# Substitutions in a minibinder against a Burkholderiales exported protein

## The starting design

The starting design was a helical minibinder of 89 residues, modelled against an exported protein from Burkholderiales. Every structure and binding outcome described here was computed, not measured.

Target sequence, possibly one domain of the protein: MKKSTAALSIALVLSLPAYAANNIGQCVYPKTKVGSNGNLVFKHPIYVLDAPNATAPKRALTTFAAFTVKAEAPGGFVKLVTVPNYDLPNPDSVAGKVIGWAKLSDFDFQELRNCN

Starting binder sequence: NPPTFFELWKASGKRGRAIIVALQKLLLDNKYKREMREIGVSKNEVVALAFERVLSELGPDEDLPVPSDEEVMAVIDEVLEEMRREKQQ

Predicted complex (target, then binder):
């Protein structure tokens, strides 16, 4: 009797991190809908939190602007940093500021991935 | 006067409305905001001309697919270059 045992199965086990995608450095803007005058407006209220959990102190996002993702946390949270805002008289006046944590699901990625 | 976003929206079918939304979303990018500021044109002016250009170049029929973001961006770039040249005359 011949046993066929020559199958060397190399299972390449990649040690995957506990988190899925790396969104750090990506440019995002709030999800939108069309307002009554044809302009884009917030699709939903968006909250920015002091920490990456639902019970943290929070405030409404009132500025319709783009942000850079600086960090990620479990639960779909991302840390947001302001970028230049060319709707303002001095675009750089608001740039480079950490505003807090938000749900990534409240945002869309910019097509060009350019926050500058 | 170019039409407003709302006038274009009200006059458009489902495909035309999707194109208007794509234009407005793409023009949120800082590259385009900076270019519009540099040229001295408004978002409304760019949307109106680019919408007309999308229909003329990619077809006006509502039965056609919605253009890709890449196709719409190519039209935006075209329009901004034309507007830049006009402001320099």

Binder helix 1 laid Phe5, Phe6 and Trp9 against the target stretch from Val34 to Asn39. From helix 2, Gln24 and Leu28 met target Leu40 and nearby residues. Helix 3 gathered Asn30, Arg34 and Arg37 around target Tyr86, each also hydrogen bonding to the target backbone. Binder Asp29, Lys31 and Tyr32 rested against target Leu112, while helix 5 brought Asp69, Glu70 and Met73 close to target Glu111.

Each mutant was made from the best binder so far, called the incumbent, and was compared with it.

## Lys33Tyr

With Lys33Tyr, predicted binding was far poorer than for the starting design. The lysine, in helix 3, had only grazed target Tyr86 and Asp87, and the mutant could not be placed reliably on the target. A rigid ring may have suited this spot less than a flexible cation near an aspartate, but such light contacts did not explain the size of the loss.

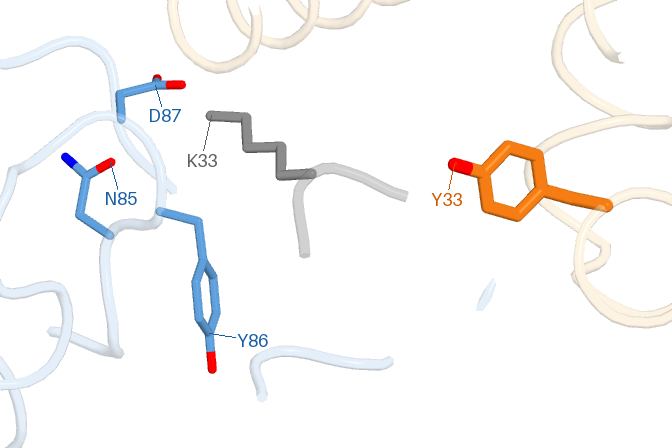
Lys33Tyr overlaid on the earlier design's pose, with the old side chain in gray, the new one in orange and target Asn85, Tyr86 and Asp87 in blue. These views use one predicted model apiece and draw its polar contacts as dashes; only those that persist from model to model count as bonds in the text.

## Gln24Asn, Asp29Glu, Tyr32Glu and Met73Glu

The modelled complex suggested that Gln24Asn, Asp29Glu, Tyr32Glu and Met73Glu together loosened binding. The shorter Asn24 lost the hydrogen bond to the backbone of target Gly38. Binder positions 29, 31, 32 and 73 all left target Leu112, and binder Asn30 let go of target Cys115.

New contacts included a hydrogen bond from Glu29 to target Asn114 and a salt bridge from Glu73 to target Arg113. These apparently did not repay the losses, though no single substitution could be blamed.

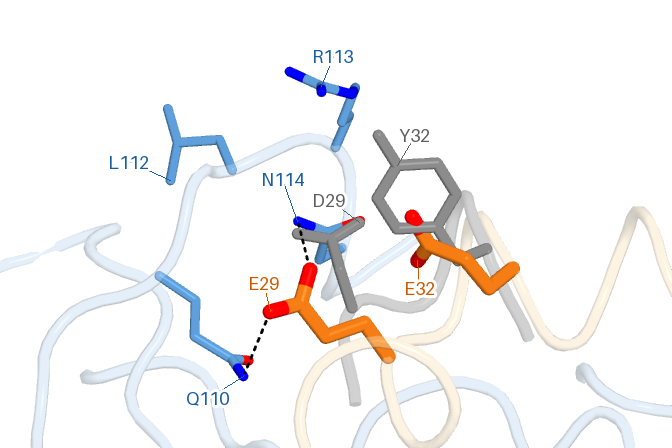
Asp29Glu and Tyr32Glu with target Gln110, Leu112, Arg113 and Asn114.

## Asp29Ile, Asn30Thr, Arg34Thr and Asp69Thr

With Asp29Ile, Asn30Thr, Arg34Thr and Asp69Thr installed, the design was predicted to be a far inferior binder. It found no dependable position on the target. Asn30 had hydrogen bonded to the backbone of target Pro84 and Cys115, and Arg34 to that of target Asn116. Short, branched threonines may have been unable to reproduce those bonds, but the changes beside target Leu112 and Glu111 could also have contributed.

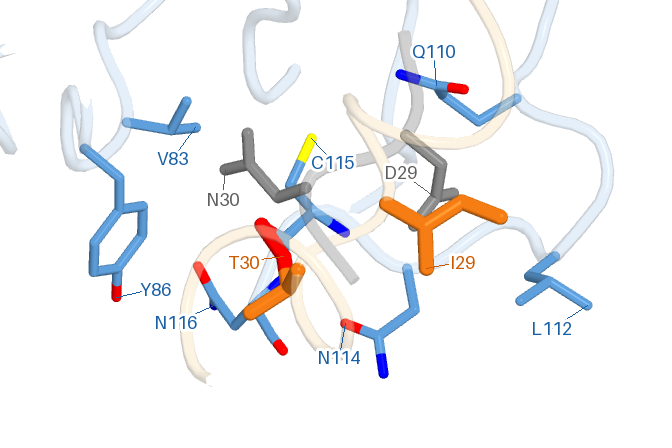
Asn30Thr and Asp29Ile with target residues including Tyr86, Gln110, Leu112 and Cys115.

## Lys33Trp

Relative to the incumbent, still the starting design, Lys33Trp lowered predicted affinity. The indole lay against target Tyr86, which the lysine had merely brushed, so added contact was not enough. Like tyrosine, tryptophan removed a positive charge near target Asp87, a possible common cause.

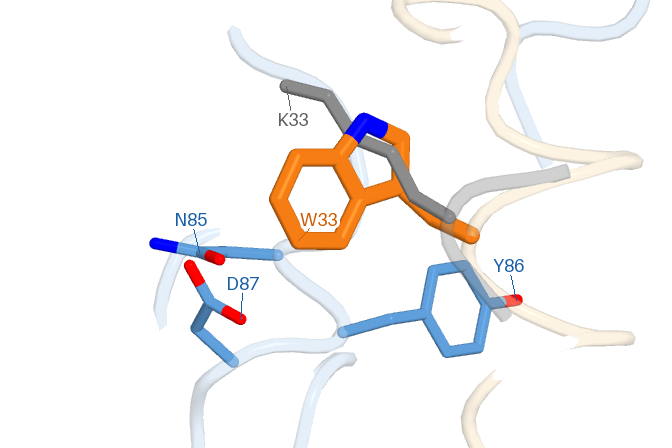
Lys33Trp beside target Asn85, Tyr86 and Asp87.

## Asn30Gln

Swapped into the incumbent, Asn30Gln boosted predicted binding and was carried forward. At the start of helix 3, glutamine kept the hydrogen bonds to the backbone of target Pro84 and Cys115 and the contacts with target Tyr86 and Cys115. It also reached target Ala66 and Val83, and its own backbone bonded to target Gln110. The extra methylene probably let the same amide chemistry fill the site more fully.

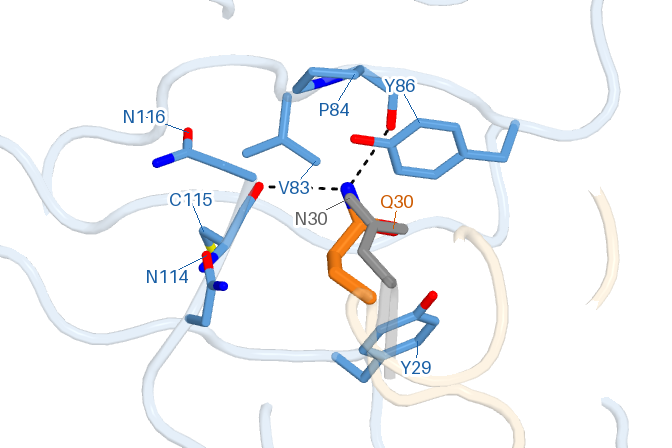
Asn30Gln among target residues including Val83, Pro84, Tyr86 and Cys115.

## Gln24Met

Once Gln24Met was made, binding was expected to be far poorer. The glutamine, in helix 2, had leaned on target Leu40 and hydrogen bonded to the backbone of target Gly38, whereas the mutant gave no trustworthy complex. Methionine has a similar length but no amide, which suggested that the polar bond helped to position the binder.

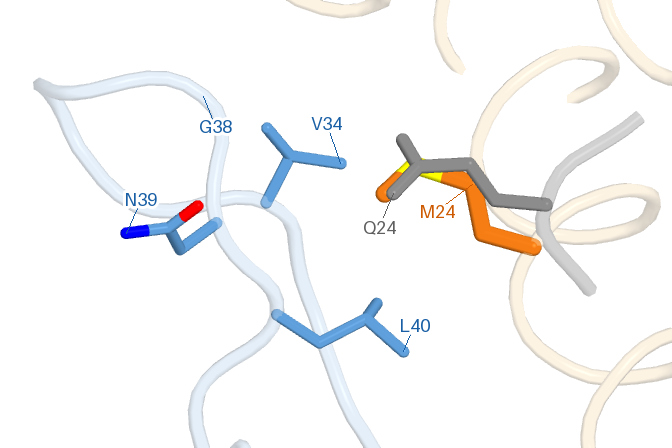
Gln24Met with target Val34, Gly38, Asn39 and Leu40.

## Leu28Gln

Modelling indicated that Leu28Gln loosened binding. Position 28, at the end of helix 2, still met target Tyr29 and kept its backbone hydrogen bond to target Gln110, but lost touch with target Leu40. A polar amide was probably a poorer partner than leucine for this hydrophobic patch.

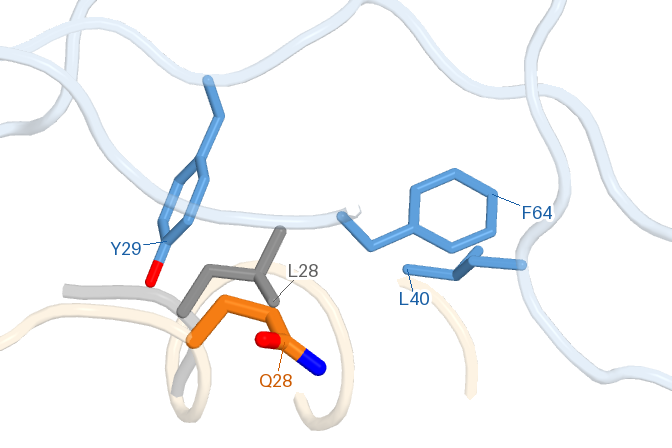
Leu28Gln with target Tyr29, Leu40 and Phe64.

## Phe6Tyr, Lys25Ile, Gln30Asn and Arg34Tyr

Carrying Phe6Tyr, Lys25Ile, Gln30Asn and Arg34Tyr, the mutant was computed to be a much weaker binder. Tyr6 stayed on target Asn37, while position 25 moved from target Leu40 to target Tyr29. The return to Asn30 gave up target Ala66, Val83 and Gln110, and Tyr34 kept target Tyr86 but lost the bond to target Asn116. Undoing the gain at position 30 plausibly accounted for part of the drop.

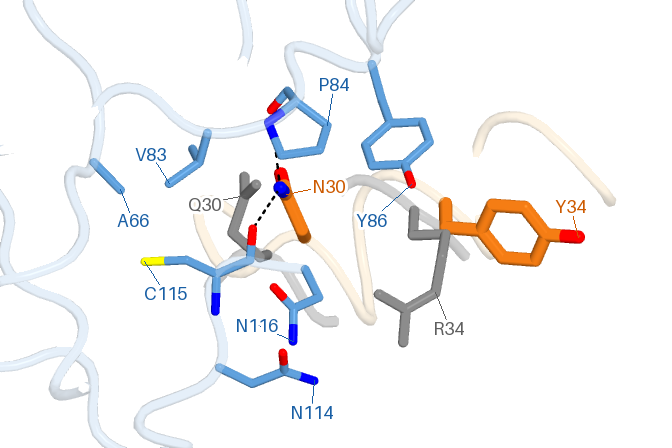
Gln30Asn and Arg34Tyr with target residues including Ala66, Val83, Tyr86 and Asn116.

## Phe6Pro

With the incumbent as the baseline, Phe6Pro raised predicted affinity, and it was kept alongside Gln30. Phenylalanine had rested on target Asn37, whereas proline made no lasting contact, so the contacts did not explain the gain. Proline is often tolerated in the first turn of a helix and may have steadied the start of helix 1.

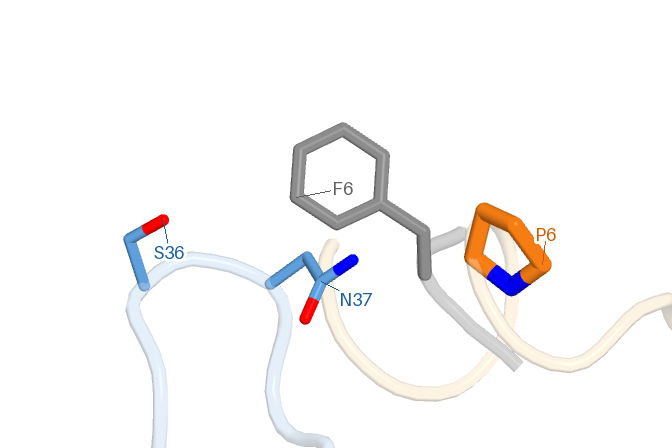
Phe6Pro near target Ser36 and Asn37.

## Arg34Trp

Introduced into the new incumbent, Arg34Trp impaired modelled binding. Tryptophan preserved this helix 3 contact with target Tyr86 but not the hydrogen bond to the backbone of target Asn116. A broad ring apparently replaced only the packing role of arginine, whose flexible chain also carries a hydrogen-bonding tip.

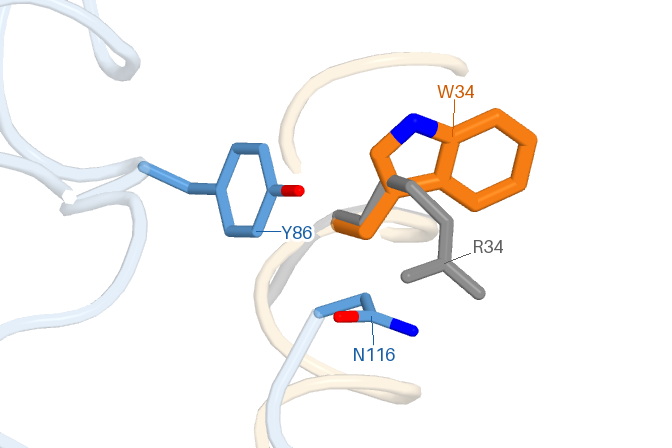
Arg34Trp with target Tyr86 and Asn116.

## Lys25Arg, Leu28Val, Gln30Ser and Arg37Lys

When Lys25Arg, Leu28Val, Gln30Ser and Arg37Lys were combined, predicted binding was far poorer. Arg25 left target Leu40, and Val28 lost target Tyr29 and the bond to target Gln110. Ser30 still bonded to target Cys115 but no longer reached target Pro84 or Tyr86. Lys37 touched target Tyr86 without arginine's bonds to the backbone of that loop. Every substitution conserved charge, so reach and shape were the likelier problems.

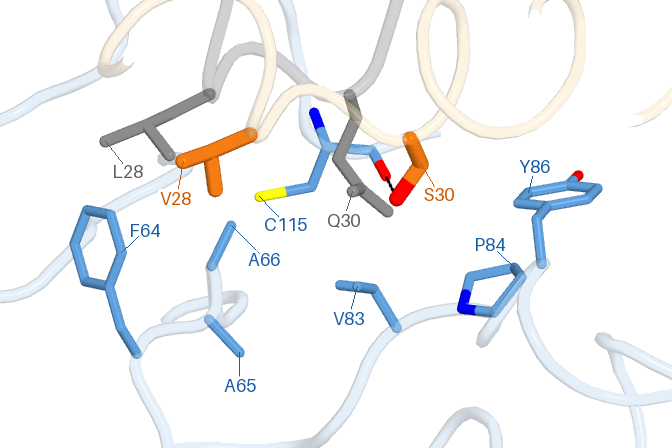
Gln30Ser and Leu28Val with target residues including Phe64, Ala66, Pro84, Tyr86 and Cys115.

## Trp9Tyr

The modelled complex suggested that Trp9Tyr weakened binding. In helix 1, tryptophan had spanned target Val34, Asn37 and Gly38, and tyrosine dropped the Asn37 contact. Binder Pro6 picked it up, but the larger indole seemed to cover this stretch better.

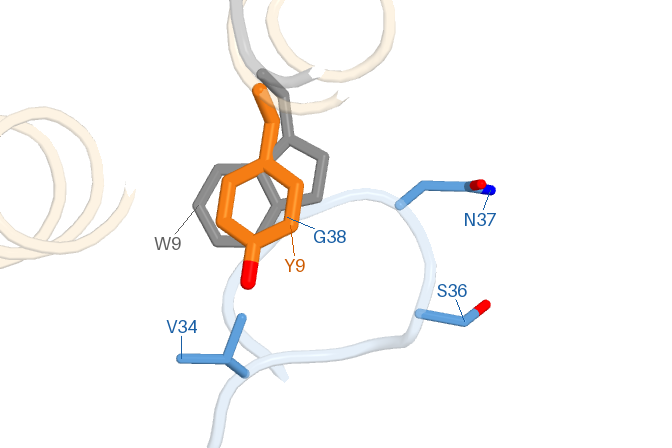
Trp9Tyr with target Val34, Ser36, Asn37 and Gly38.

## Tyr32Leu

With Tyr32Leu in place, the design was expected to be a far inferior binder. Tyrosine had lain against target Leu112, while leucine only skimmed target Arg113. In helix 2, Val21, Lys25 and Leu26 lost target Val34, Leu40 and Glu111, respectively. Meanwhile Gln30 gained contacts with target Pro84 and Tyr86, and Lys33 formed a salt bridge with target Asp87. The binder may have shifted toward that loop at the expense of helix 2.

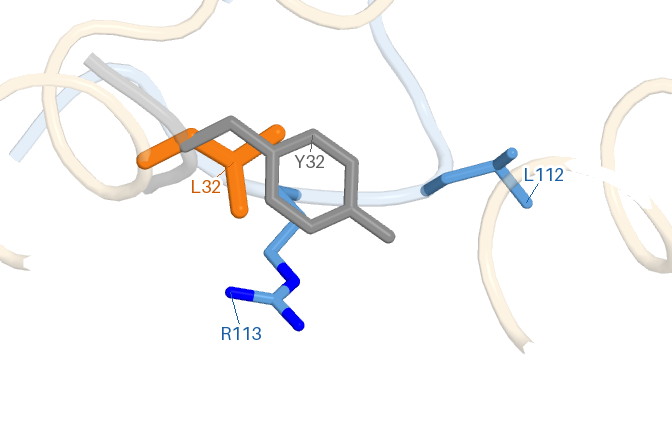
Tyr32Leu beside target Leu112 and Arg113.

## Tyr32Met

Against the same incumbent, Tyr32Met lowered computed affinity. Methionine held no stable contact with the target, binder Leu26 lost target Glu111, and binder Gln30 lost target Val83. Since neither leucine nor methionine stayed on target Leu112, tyrosine's shape or hydroxyl probably offered something that hydrophobicity alone did not.

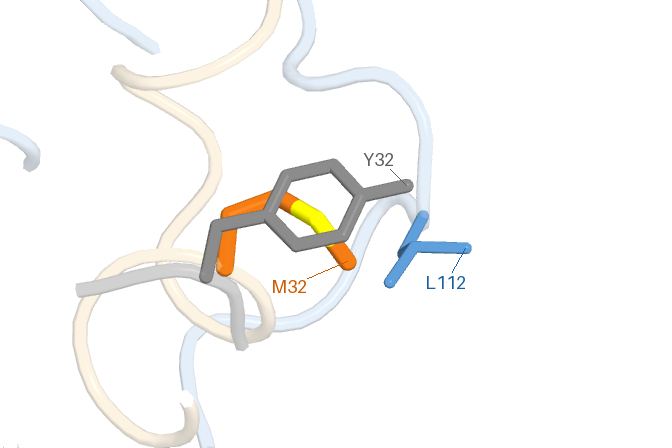
Tyr32Met beside target Leu112.

## Trp9Phe, Val21Glu, Leu28Gln and Ile39Leu

Swapped in together, Trp9Phe, Val21Glu, Leu28Gln and Ile39Leu severely impaired predicted binding. Phe9 lost target Asn37, as tyrosine had, and Glu21 set a carboxylate against the nonpolar target Val34. Gln28 retained the leucine's contacts, position 39 stayed off the interface, and binder Phe5 lost target Gly38. A smaller ring and added polarity on hydrophobic surfaces may have compounded one another.

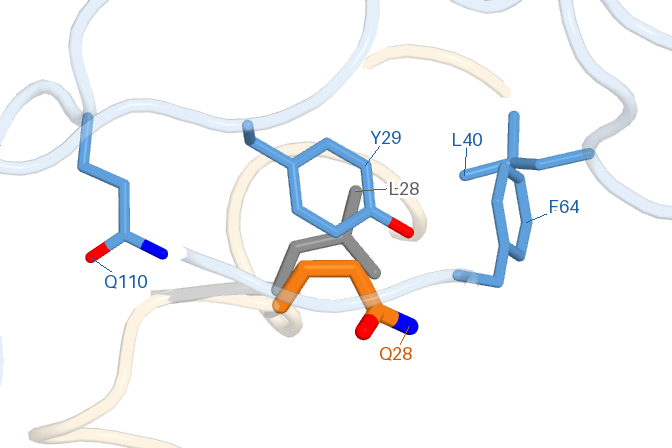
Leu28Gln with target Tyr29, Leu40, Phe64 and Gln110.

## Arg34Val

With Arg34Val, binding was predicted to be far poorer. Valine still touched target Tyr86, but its side chain could not bond to target Asn116, and binder Gln30 slipped off target Val83. Valine's short reach and low preference for helices may both have counted against it.

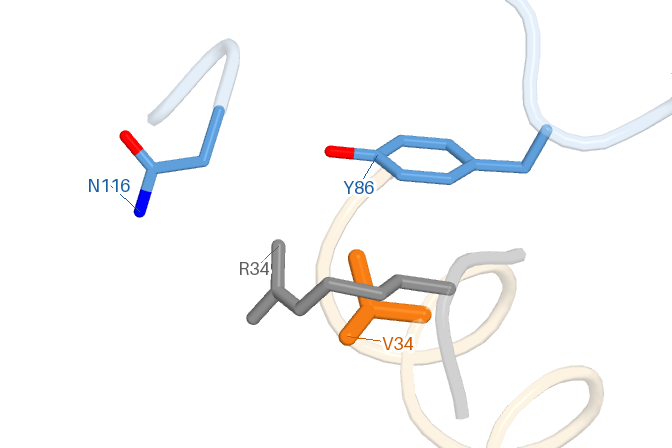
Arg34Val with target Tyr86 and Asn116.

## Arg34Ser

The model suggested that Arg34Ser greatly loosened binding. Contact with target Tyr86 again survived while the bond to target Asn116 disappeared. Serine can donate a hydrogen bond but was presumably too short to make this one, and it offered the target ring little surface.

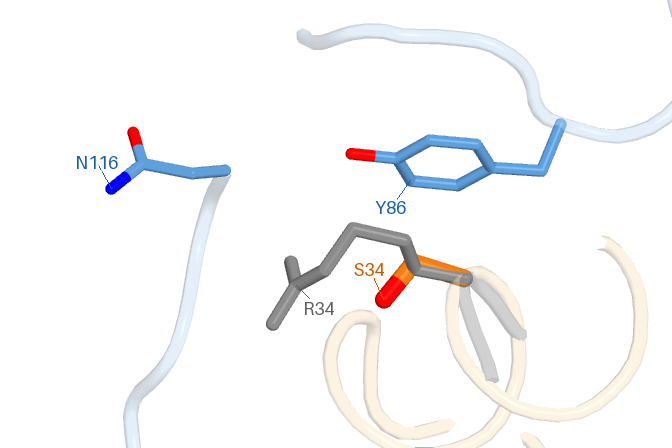
Arg34Ser with target Tyr86 and Asn116.

## Arg34Gln

With Arg34Gln installed, the design was an inferior binder in the predictions. Glutamine likewise met target Tyr86 and missed target Asn116. Its penalty, like tryptophan's, was milder than that of valine or serine, suggesting that larger side chains preserved more packing. Arginine's charge may also have suited Asn116, which ended the target chain as modelled.

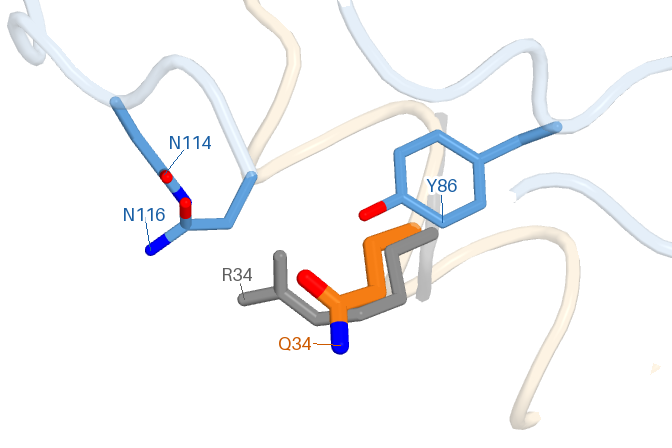
Arg34Gln with target Tyr86, Asn114 and Asn116.

## Phe5Ile, Arg37His, Asp69Asn and Met73Lys

Compared with the incumbent, Phe5Ile, Arg37His, Asp69Asn and Met73Lys together raised predicted affinity, and all were retained. Ile5 touched target Asn39 as well as Gly38. His37 lay against target Tyr86, Pro89 and Pro91, keeping the backbone bond to Tyr86 but giving up those to Leu88 and Pro89.

In helix 5, Asn69 removed a negative charge near target Glu111, and Lys73 formed a salt bridge with that glutamate. Binder Leu26, Gln30 and Tyr32 lost target Glu111, Val83 and Leu112, respectively. Better charge pairing was a plausible reason for the net gain, but none of these substitutions was tested alone.

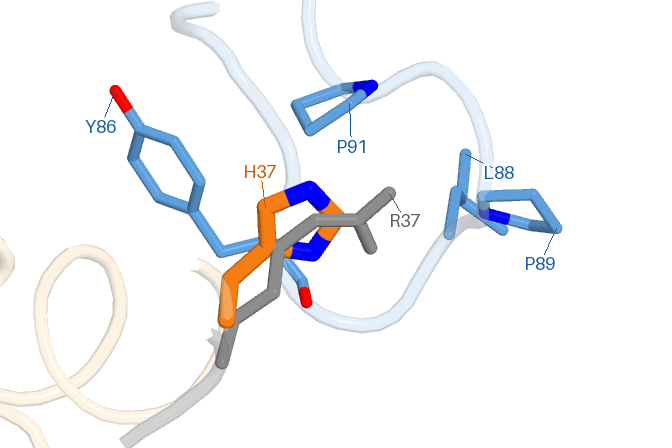
Arg37His with target Tyr86, Leu88, Pro89 and Pro91.

## The resulting design

The best design overall combined Phe5Ile, Phe6Pro, Asn30Gln, Arg37His, Asp69Asn and Met73Lys. Its interface was modelled with confidence, and it was predicted to bind far better than the starting design.

Final binder sequence: NPPTIPELWKASGKRGRAIIVALQKLLLDQKYKREMHEIGVSKNEVVALAFERVLSELGPDEDLPVPSNEEVKAVIDEVLEEMRREKQQ

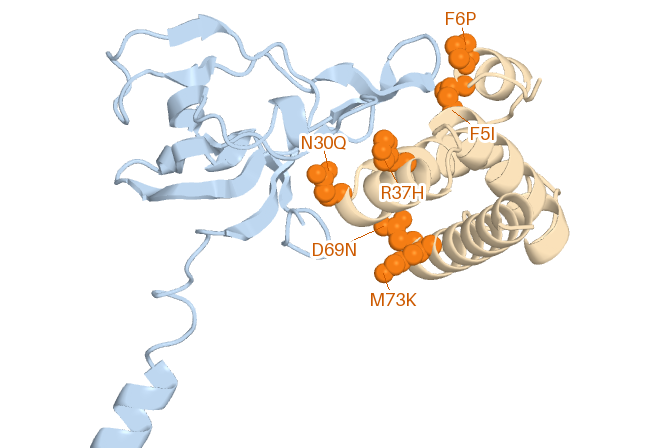
The whole final complex, with the target in pale blue, the binder in pale orange and side chains that differ from the start as orange spheres.

## What this target wants from a binder

Around target Tyr86, the predictions favored side chains that combined packing with hydrogen bonds to the target backbone. Glutamine outperformed asparagine at binder position 30, and arginine outperformed every replacement at 34. Histidine served at 37, although it was assessed only in combination.

Along the target stretch from Val34 to Leu40, they favored the large ring of binder Trp9, the amide of Gln24 and the hydrophobic Leu28. Proline was preferred to phenylalanine at binder position 6, for reasons the contacts left open. Near target Glu111, the favored combination had a neutral binder residue at 69 and a positive one at 73.

The changes to avoid in the binder were aromatic rings at 33, short side chains at 34, a smaller ring at 9, loss of the amide at 24 and a polar residue at 28. Aliphatic replacements for Tyr32 also fared poorly, even though its contact with target Leu112 was absent from the final model. In these predictions, a new contact or a conserved charge did not by itself make a better binder.